The target was a nucleotidyltransferase domain-containing protein from the Terrabacteria group.

Target sequence: MGVKERYAHLPPLPDDIRERLSRLGEVLRRHPVRLAYLFGSASRNLSGSADIDIAVLPGRGFSFRALYADLSLALGTDRLDLVDLRVAPPHLQAEIIATGRCILIQSEGESKCRAKYSL

Starting nanobody, numbered sequentially along the chain like the target: QVQLQESGGGLVQAGGSLRLSCAGSGRTLSDYVVAWFRQAPGKEREFVSSIIVLFGVTVYRDSVKGRFTIARDNAANAVYLQMNSLKPEDTAVYYCAAIGLVDNEAYWGQGTQVTVSS

A model of the two together, with the target as the first chain:
């Protein structure tokens, strides 16, 4: 089932979604997130996308609800699907890593990713 | 670019064990997800196990969970697949692959044969 159908009743993505995505790293760093990807249609063609798909690898103390709320607020939309890589099916995890755009790798206080949202 | 060399395959009786090695050169495996796939004759290549090397996070195909263990050795720049309680159905060529966390590029080893006799 596509995420698009779940969110069909919600407003479209805000016009400034590209700029909001460029600052997602700041939001993600406020949470115990070790790795994050933008995946799905937005990672391939943001202009044609109706929703935002984010995958994360959490660390200790992670709250899914807290991160979702912060991401939704920062993105200005509830057209957001958030995936926890720890419980994602193996095929989905492999697909996200193989095709997604790395937003954050956080290891011992160092981030290795730049926000890569130019589509 | 990372280059991968598999080793450790061979012939073993059912119930036995083998340890496969995937040694990386050229780049640290910590920049990758390392995954094991296998392919039996006439069948499609299938996922076996993976590890996000930097974080030690592992995933297993259901049919090998509890029998196989994937682990990293950062000092040797290698990933191992410990295969216990082997069954004839585990007979296949085993491939390691490295998928870049940042660039998404996939690199494959040449494969190592595992044969489990009844």
């Amino acid at each position: 089932m596509g995420v698009k159908e779940r969110y069909a009743h919600l407003p479209p993505l805000p016009d400034d979604i590209r700029e909001r995505l460029s600052r997602l790293g700041e939001v993600l760093r406020r949470h115990p997130v070790r790795l994050a990807y933008l995946f799905g249609s937005a990672s391939r063609n943001l202009s044609g996308s109706a929703d935002i798909d984010i995958a994360v690898l959490p660390g200790r103390g992670f709250s899914f609800r807290a991160l979702y709320a912060d991401l939704s607020l920062a993105l200005g939309t509830d057209r957001l699907d958030l995936v926890d890589l720890r419980v994602a099916p193996p095929h989905l995890q492999a697909e996200i890593i193989a095709t997604g755009r790395c937003i954050l790798i956080q290891s011992e206080g160092e981030s290795k990713c730049r926000a890569k949202y130019s589509l | 670019q990372v280059q991968l060399q598999e080793s450790g395959g061979g012939l073993v009786q059912a119930g036995g064990s083998l340890r496969l090695s995937c040694a990386g050169s050229g780049r640290t495996l910590s920049d990758y997800v390392v995954a094991w796939f296998r392919q039996a004759p006439g069948k499609e290549r299938e996922f076996v196990s993976s590890i996000i090397v930097l974080f030690g996070v592992t995933v297993y195909r259901d049919s090998v969970k509890g029998r196989f263990t994937i682990a990293r050795d950062n000092a040797a720049n290698a990933v191992y697949l410990q295969m216990n309680s082997l069954k004839p159905e585990d007979t296949a060529v085993y491939y390691c692959a490295a998928i870049g966390l940042v660039d998404n590029e996939a690199y494959w080893g040449q494969g190592t044969q595992v044969t489990v006799s009844s």

All structures and effects on binding described here were computed, and none has been tested by experiment.

The first mutant combined Ile52→Val and Phe55→Trp in the nanobody's CDR2 and was predicted to be strongly destabilizing for binding. In the starting design, Ile52 lay against the target's helical Ile97, and Phe55 against its strand residues Arg34, Leu57 and Ile105. The mutant had no reliable bound arrangement. Valine may have fallen short of the helix, or the larger indole may have crowded the strands.

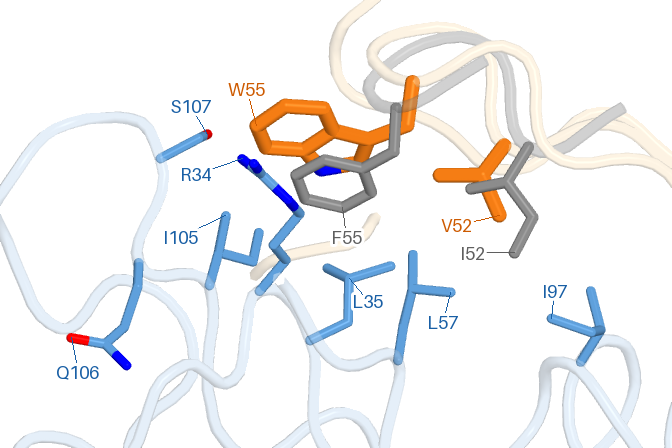
Ile52→Val and Phe55→Trp near target Arg34, Leu57, Ile97 and Ile105, with old side chains gray, new ones orange and target residues blue. Dashes in these pictures mark polar contacts in a single prediction; the text goes by what most predictions agree on, which may be fewer bonds.

The Asp103→Thr and Glu105→Ser mutant, altered in CDR3, was expected to be better able to bind the target. Neither position made a lasting contact before or after, so the contacts did not explain the gain. Removing negative charge may have influenced the loop indirectly. This mutant became the template, the running best on which subsequent mutations were made and judged.

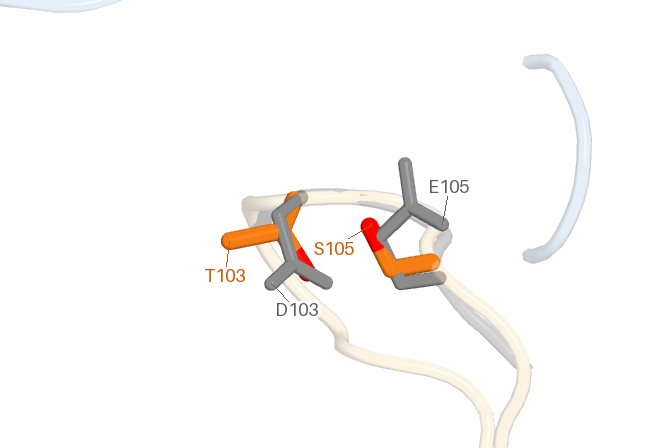
Asp103→Thr and Glu105→Ser, with no target residue close enough to be drawn.

With Leu54→Ser and Phe55→Thr in CDR2, predicted binding was greatly diminished. The template's Leu54 rested on target Ser107, while its Phe55 now reached Gln106 and Ser107 as well as its earlier partners. The mutant could not be placed with confidence, plausibly because small hydroxyl-bearing side chains offered too little nonpolar surface to cover these strands.

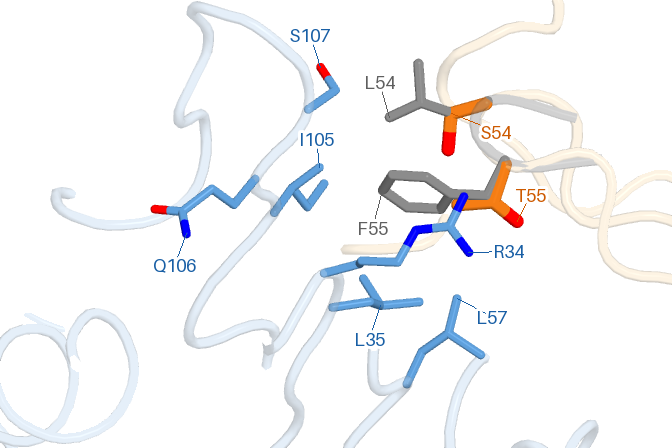
Leu54→Ser and Phe55→Thr laid onto the template's pose, near target Arg34, Leu57, Ile105 and Ser107.

Asp31→His in CDR1 and Val57→Ile in CDR2 probably left the nanobody binding less tightly, according to the model. Asp31 had formed a salt bridge with Lys112 in a target loop, whereas the largely uncharged histidine only grazed Ile105, Glu110 and Lys112. The new isoleucine met target Leu57 just as valine had, making the lost ion pair the likelier cause.

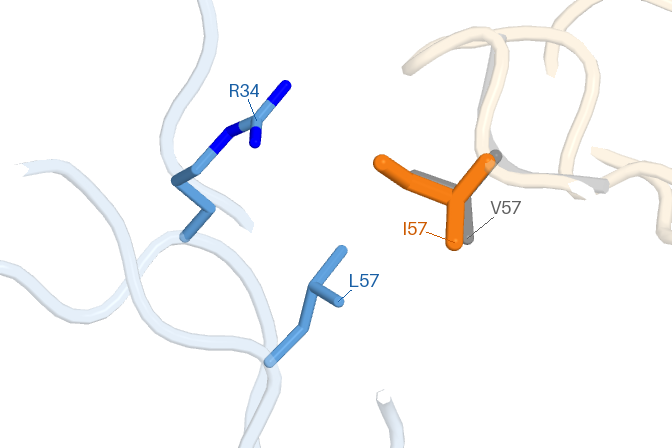
Val57→Ile beside target Arg34 and Leu57.

Pairing Asp31→His with Leu101→Ile in CDR3 was computed to be destabilizing for binding. Like leucine, Ile101 lay against target Ile105 and hydrogen-bonded through its backbone to target Tyr37. His31, however, found no stable partner, which again pointed to the missing salt bridge.

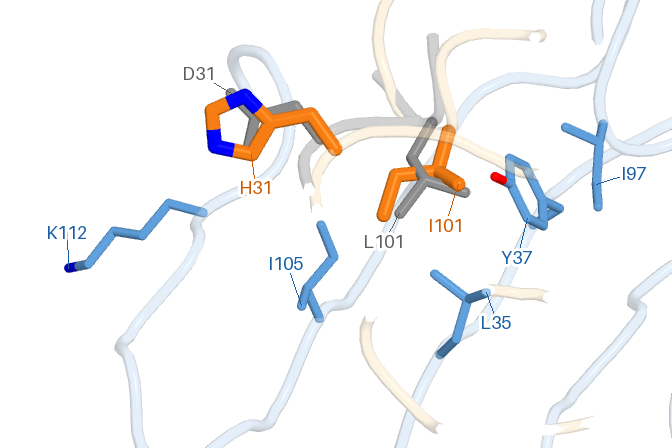
Asp31→His and Leu101→Ile near target Tyr37, Ile105 and Lys112.

The Phe55→Ile and Val59→Lys mutant was expected to be far less able to bind the target. Phe55 had spread across the target's strands, and Val59, also in CDR2, had touched the helical Pro90. No dependable complex emerged. Branched isoleucine may have been a poor substitute for a flat ring, and lysine brought charge to a nonpolar contact.

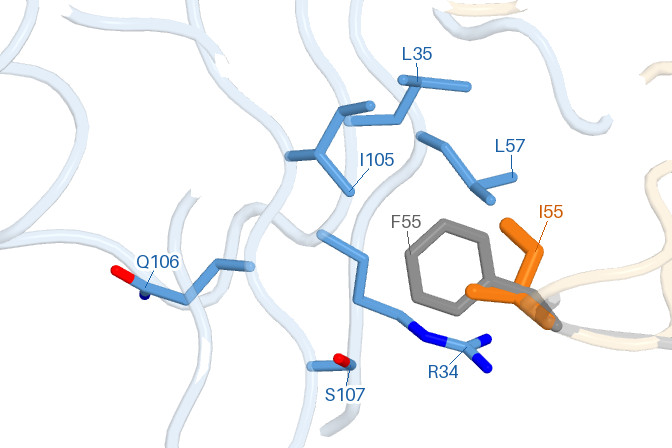
Phe55→Ile laid onto the template's pose, among target Arg34, Leu57, Ile105 and Ser107.

For Phe55→Leu with Val102→Ile, modeled binding was sharply diminished. The nanobody's Val102, in CDR3, had only skirted target Cys102, Ile105, Cys113 and Lys116, so Phe55 had more contact to lose. Although both mutations preserved hydrophobicity, the binding position became uncertain, suggesting that side-chain shape also mattered.

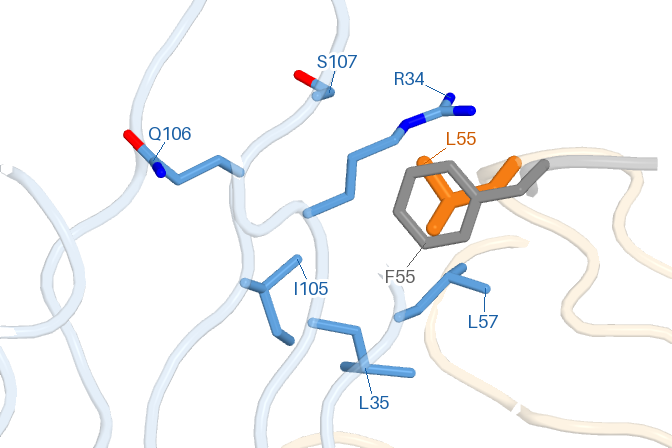
Phe55→Leu facing target Arg34, Leu57, Ile105 and Ser107.

Ile52→Met and the CDR3 mutation Asn104→Lys were predicted to loosen binding. Methionine exchanged target Ile97 for Leu35 and Gln93. Asn104 had hydrogen-bonded to the target backbone at Ile97 and Gly100, where the helix gave way to a loop; lysine lay against Ala98 and Thr99 without those bonds. A short amide can suit the exposed backbone at a helix end, and its removal may have contributed to the decline.

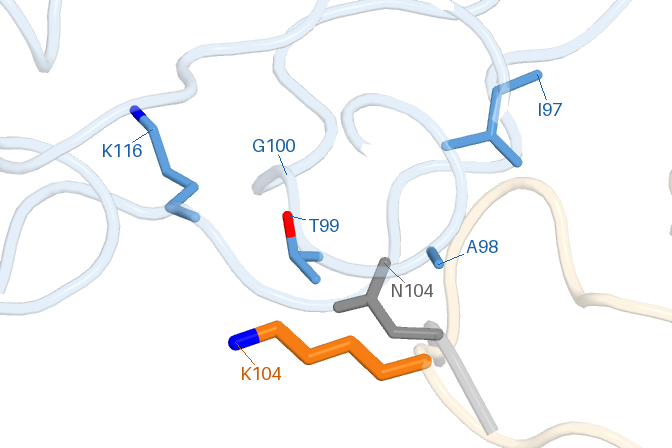
Asn104→Lys beside target Ile97, Ala98, Thr99 and Gly100.

The combination of Leu54→Arg and Asn104→Arg was calculated to be highly destabilizing for binding. Arg54 brought positive charge close to target Lys112, and Arg104 touched Ala98 and Thr99 but lacked asparagine's hydrogen bonds. The Asp31 salt bridge also disappeared, as did the contact of Phe55 with target Ser107. A new hydrogen bond from the nanobody's Ser50 to target Gln93 apparently could not offset these losses and the likely repulsion.

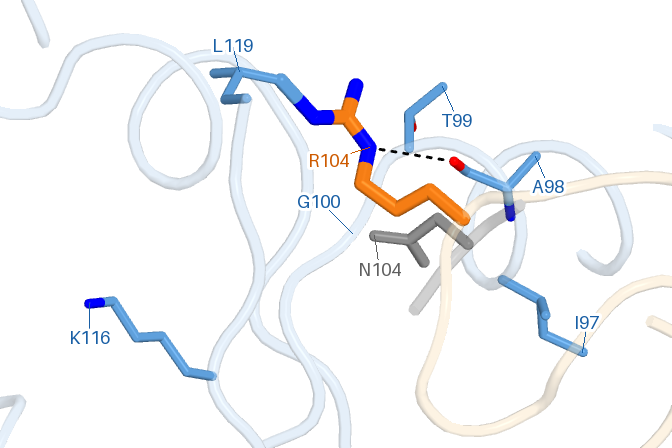
Asn104→Arg near target Ile97, Ala98, Thr99, Gly100 and Lys116.

The mutant carrying Ser50→Arg in CDR2 and Ile99→Phe in CDR3 was predicted to be much less able to bind. Both positions had faced the target helix, Ser50 brushing Gln93 and Ile99 nestling against Ile97 and Ala98. No convincing placement was found, perhaps because one or both larger side chains held the helix away.

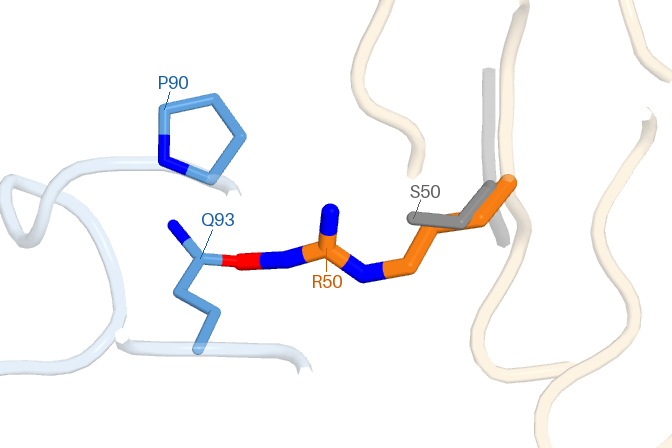
Ser50→Arg near target Pro90 and Gln93.

With Leu54→Ile and Ile99→Leu, computed binding was greatly diminished. The original residues had contacted target Ser107 and the Ile97–Ala98 pair, respectively, but the mutant's orientation was unresolved. Because these mutations only moved a branch point within each side chain, the result suggested a close steric fit at one site or both.

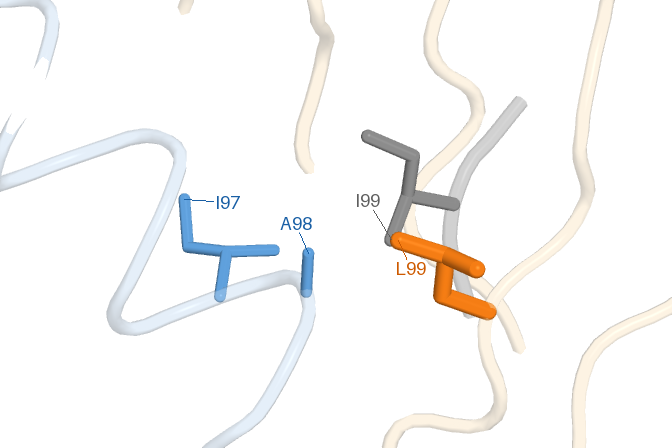
Ile99→Leu beside target Ile97 and Ala98.

Phe55→Leu together with Val102→Glu probably left the nanobody binding far less tightly, since the prediction gave no well-defined complex. Glutamate put a charge where valine had lightly met the target's Cys102, Ile105, Cys113 and Lys116. Leu55 had now fared similarly with both nonpolar and acidic residues at nanobody position 102, which implicated the loss of the aromatic ring.

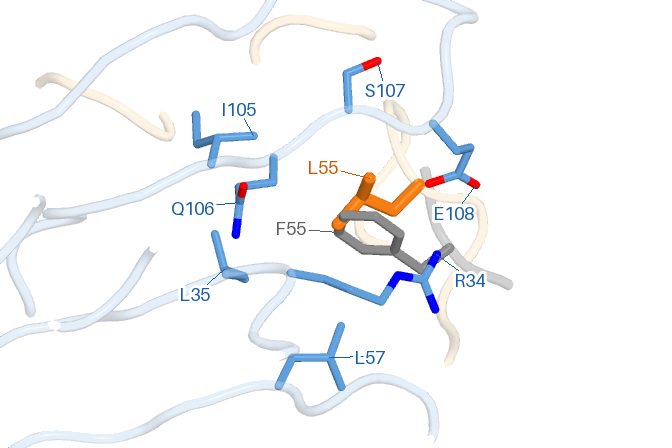
Phe55→Leu near target Arg34, Leu57, Ile105 and Glu108.

Asp31→Glu with Leu54→Tyr was predicted to be severely destabilizing for binding. Glutamate retained the negative charge but not the salt bridge to target Lys112. Tyr54 kept leucine's contact with target Ser107, while neighboring Phe55 lost its own. The ion pair may have depended on aspartate's shorter reach, or the tyrosine may have disturbed its surroundings.

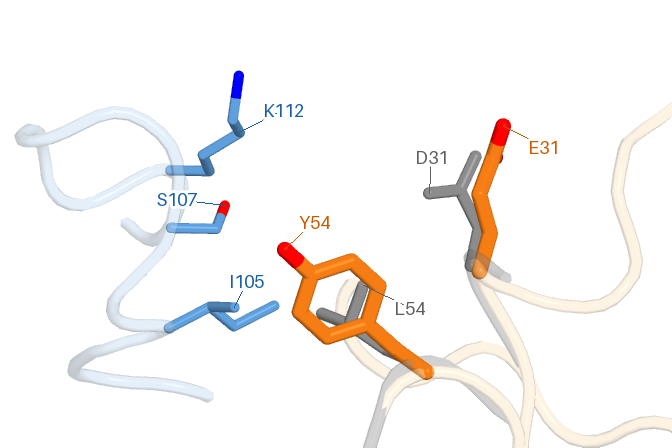
Asp31→Glu and Leu54→Tyr near target Ile105, Ser107 and Lys112.

The Leu101→Ile and Asn104→Ile mutant was expected to be far less able to bind the target, and it settled into no reliable position. Ile101 had earlier preserved leucine's contacts with target Tyr37 and Ile105. Suspicion therefore fell mainly on Ile104, whose hydrocarbon side chain could not replace asparagine's hydrogen bonds to the target backbone.

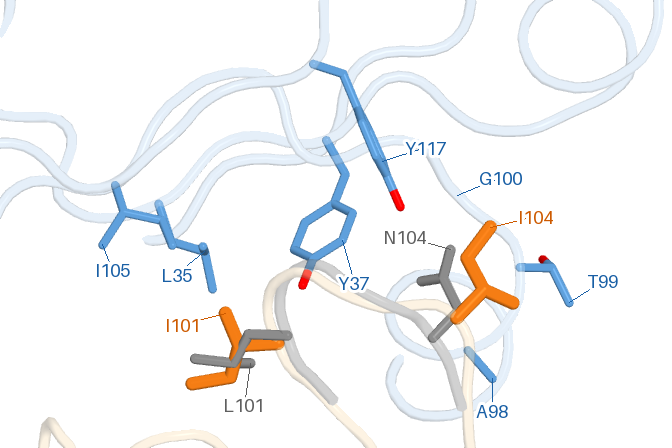
Leu101→Ile and Asn104→Ile near target Tyr37, Ala98, Gly100 and Ile105.

With Val33→Phe in CDR1 and Gly100→Asp in CDR3, predicted binding was greatly enhanced. Valine had reached only target Ile97, whereas phenylalanine also covered Ala94, roughly a helical turn away. The nanobody's Gly100 had grazed Ile97, and its replacement made no persistent contact. Elsewhere, Asn104 gained target Thr99 and Phe55 lost target Ser107. Broader packing on the helix was a plausible explanation, although aspartate might also have restrained the loop. Both mutations were carried into the new template.

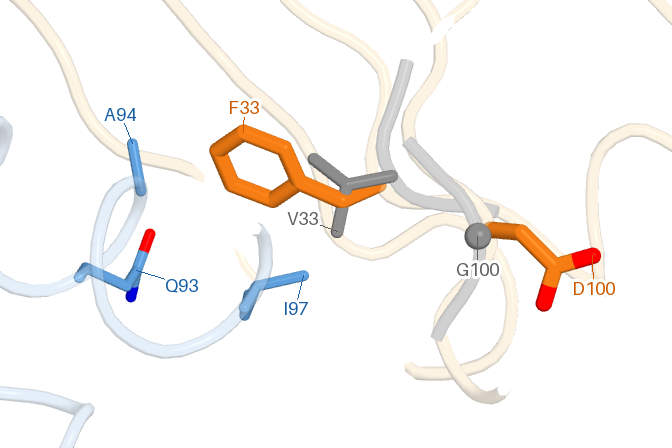
Val33→Phe and Gly100→Asp near target Gln93, Ala94 and Ile97.

The reversion Phe33→Val, combined with Val102→Thr, was modeled as binding far less tightly than this template. Val33 kept target Ile97 but gave up Ala94, and the nanobody's Ile99 lost target Ala98. Thr102, like valine, made only glancing contacts around target Cys102, Ile105 and Cys113. Since Asp100 remained, the result supported a role for Phe33, though the threonine could have shared responsibility.

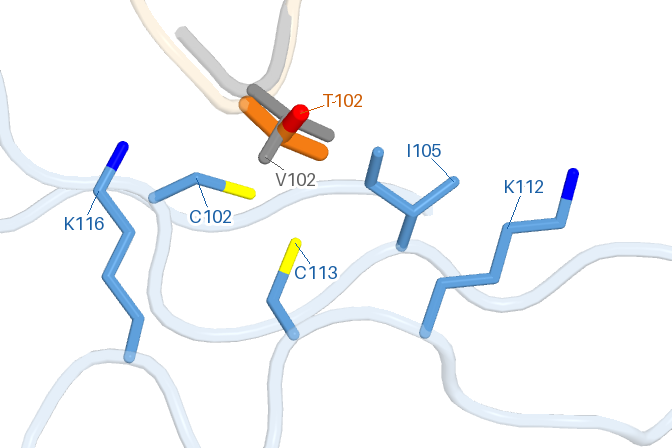
Val102→Thr near target Cys102, Ile105, Lys112, Cys113 and Lys116.

Ser50→Ile with Leu101→Phe was computed to be strongly destabilizing for binding. Ser50 had lain at the fringe of target Gln93, while Leu101 had bridged the target's helical Ile97 and strand Ile105 and bonded through its backbone to Tyr37. No trustworthy arrangement remained, possibly because there was too little room for the added bulk at one or both sites.

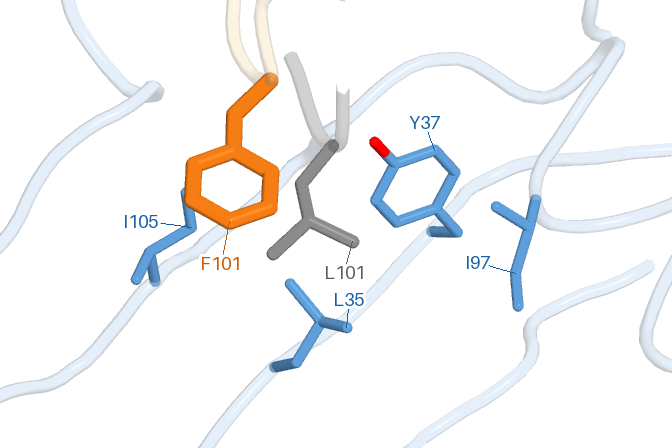
Leu101→Phe among target Leu35, Tyr37, Ile97 and Ile105.

The Leu54→Phe and Ile99→Pro mutant was expected to be much less able to bind the target. Phe54 still touched target Ser107, but Pro99 met Tyr37 and Ile97 instead of Ile97 and Ala98, and the whole nanobody shifted. Its Ala35, Ile52 and Val59 gained target Ile97, Leu57 and Gln93, respectively, while its Phe33, Ile52 and Phe55 lost Ala94, Ile97 and Ile105. Proline's constrained backbone may have reshaped CDR3 and forced a poorer fit.

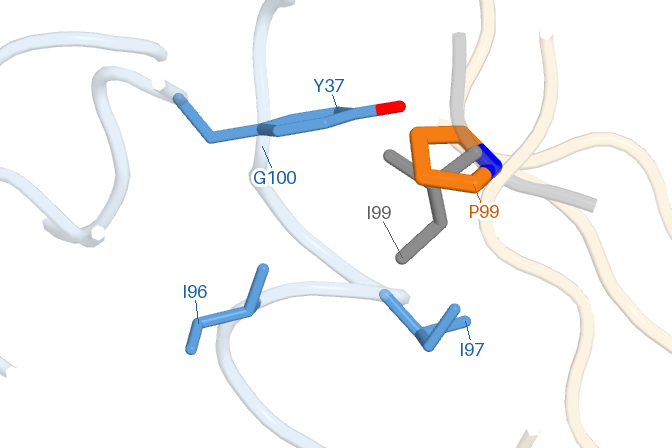
Leu54→Phe's partner mutation Ile99→Pro near target Tyr37, Ile96, Ile97 and Gly100, with the template laid onto the mutant's pose.

The best design overall carried Val33→Phe, Gly100→Asp, Asp103→Thr and Glu105→Ser. Its interface was confidently modeled, and it was predicted to bind far better than the starting nanobody.

Final sequence: QVQLQESGGGLVQAGGSLRLSCAGSGRTLSDYFVAWFRQAPGKEREFVSSIIVLFGVTVYRDSVKGRFTIARDNAANAVYLQMNSLKPEDTAVYYCAAIDLVTNSAYWGQGTQVTVSS

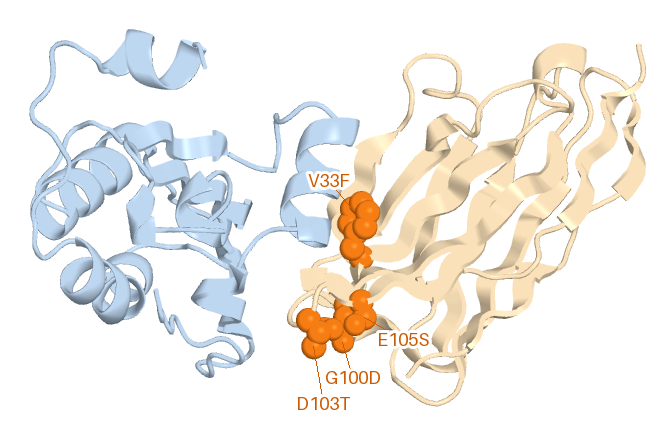
The final complex, with the target pale blue, the nanobody pale orange and side chains differing from the start as orange spheres.

The predictions favored close nonpolar coverage of the target's helix and adjacent strands, although paired mutations left each residue's share uncertain. On the helix, target Ile97 was the hub, met by the nanobody's Phe33, Ile52, Ile99 and Leu101. The aromatic Phe33 extended this patch to target Ala94, while framework Phe47 and Val59 covered Pro90. On the strands, the preferred residues were Phe55 against target Arg34, Leu57 and Ile105, Leu54 against Ser107, and the aliphatic Val57 against Leu57.

The favored polar anchors were Asp31 paired with target Lys112, the Leu101 backbone bonded to target Tyr37, and the Asn104 amide bonded to the target backbone at the helix end. The predictions argued against replacing the nanobody's Asp31, Leu54, Phe55, Ile99 or Asn104, even with similar residues where these were tried, and against enlarging Ser50 or placing positive charge near target Lys112. They also favored small, neutral residues over acidic ones at nanobody positions 103 and 105, away from direct contact with the target.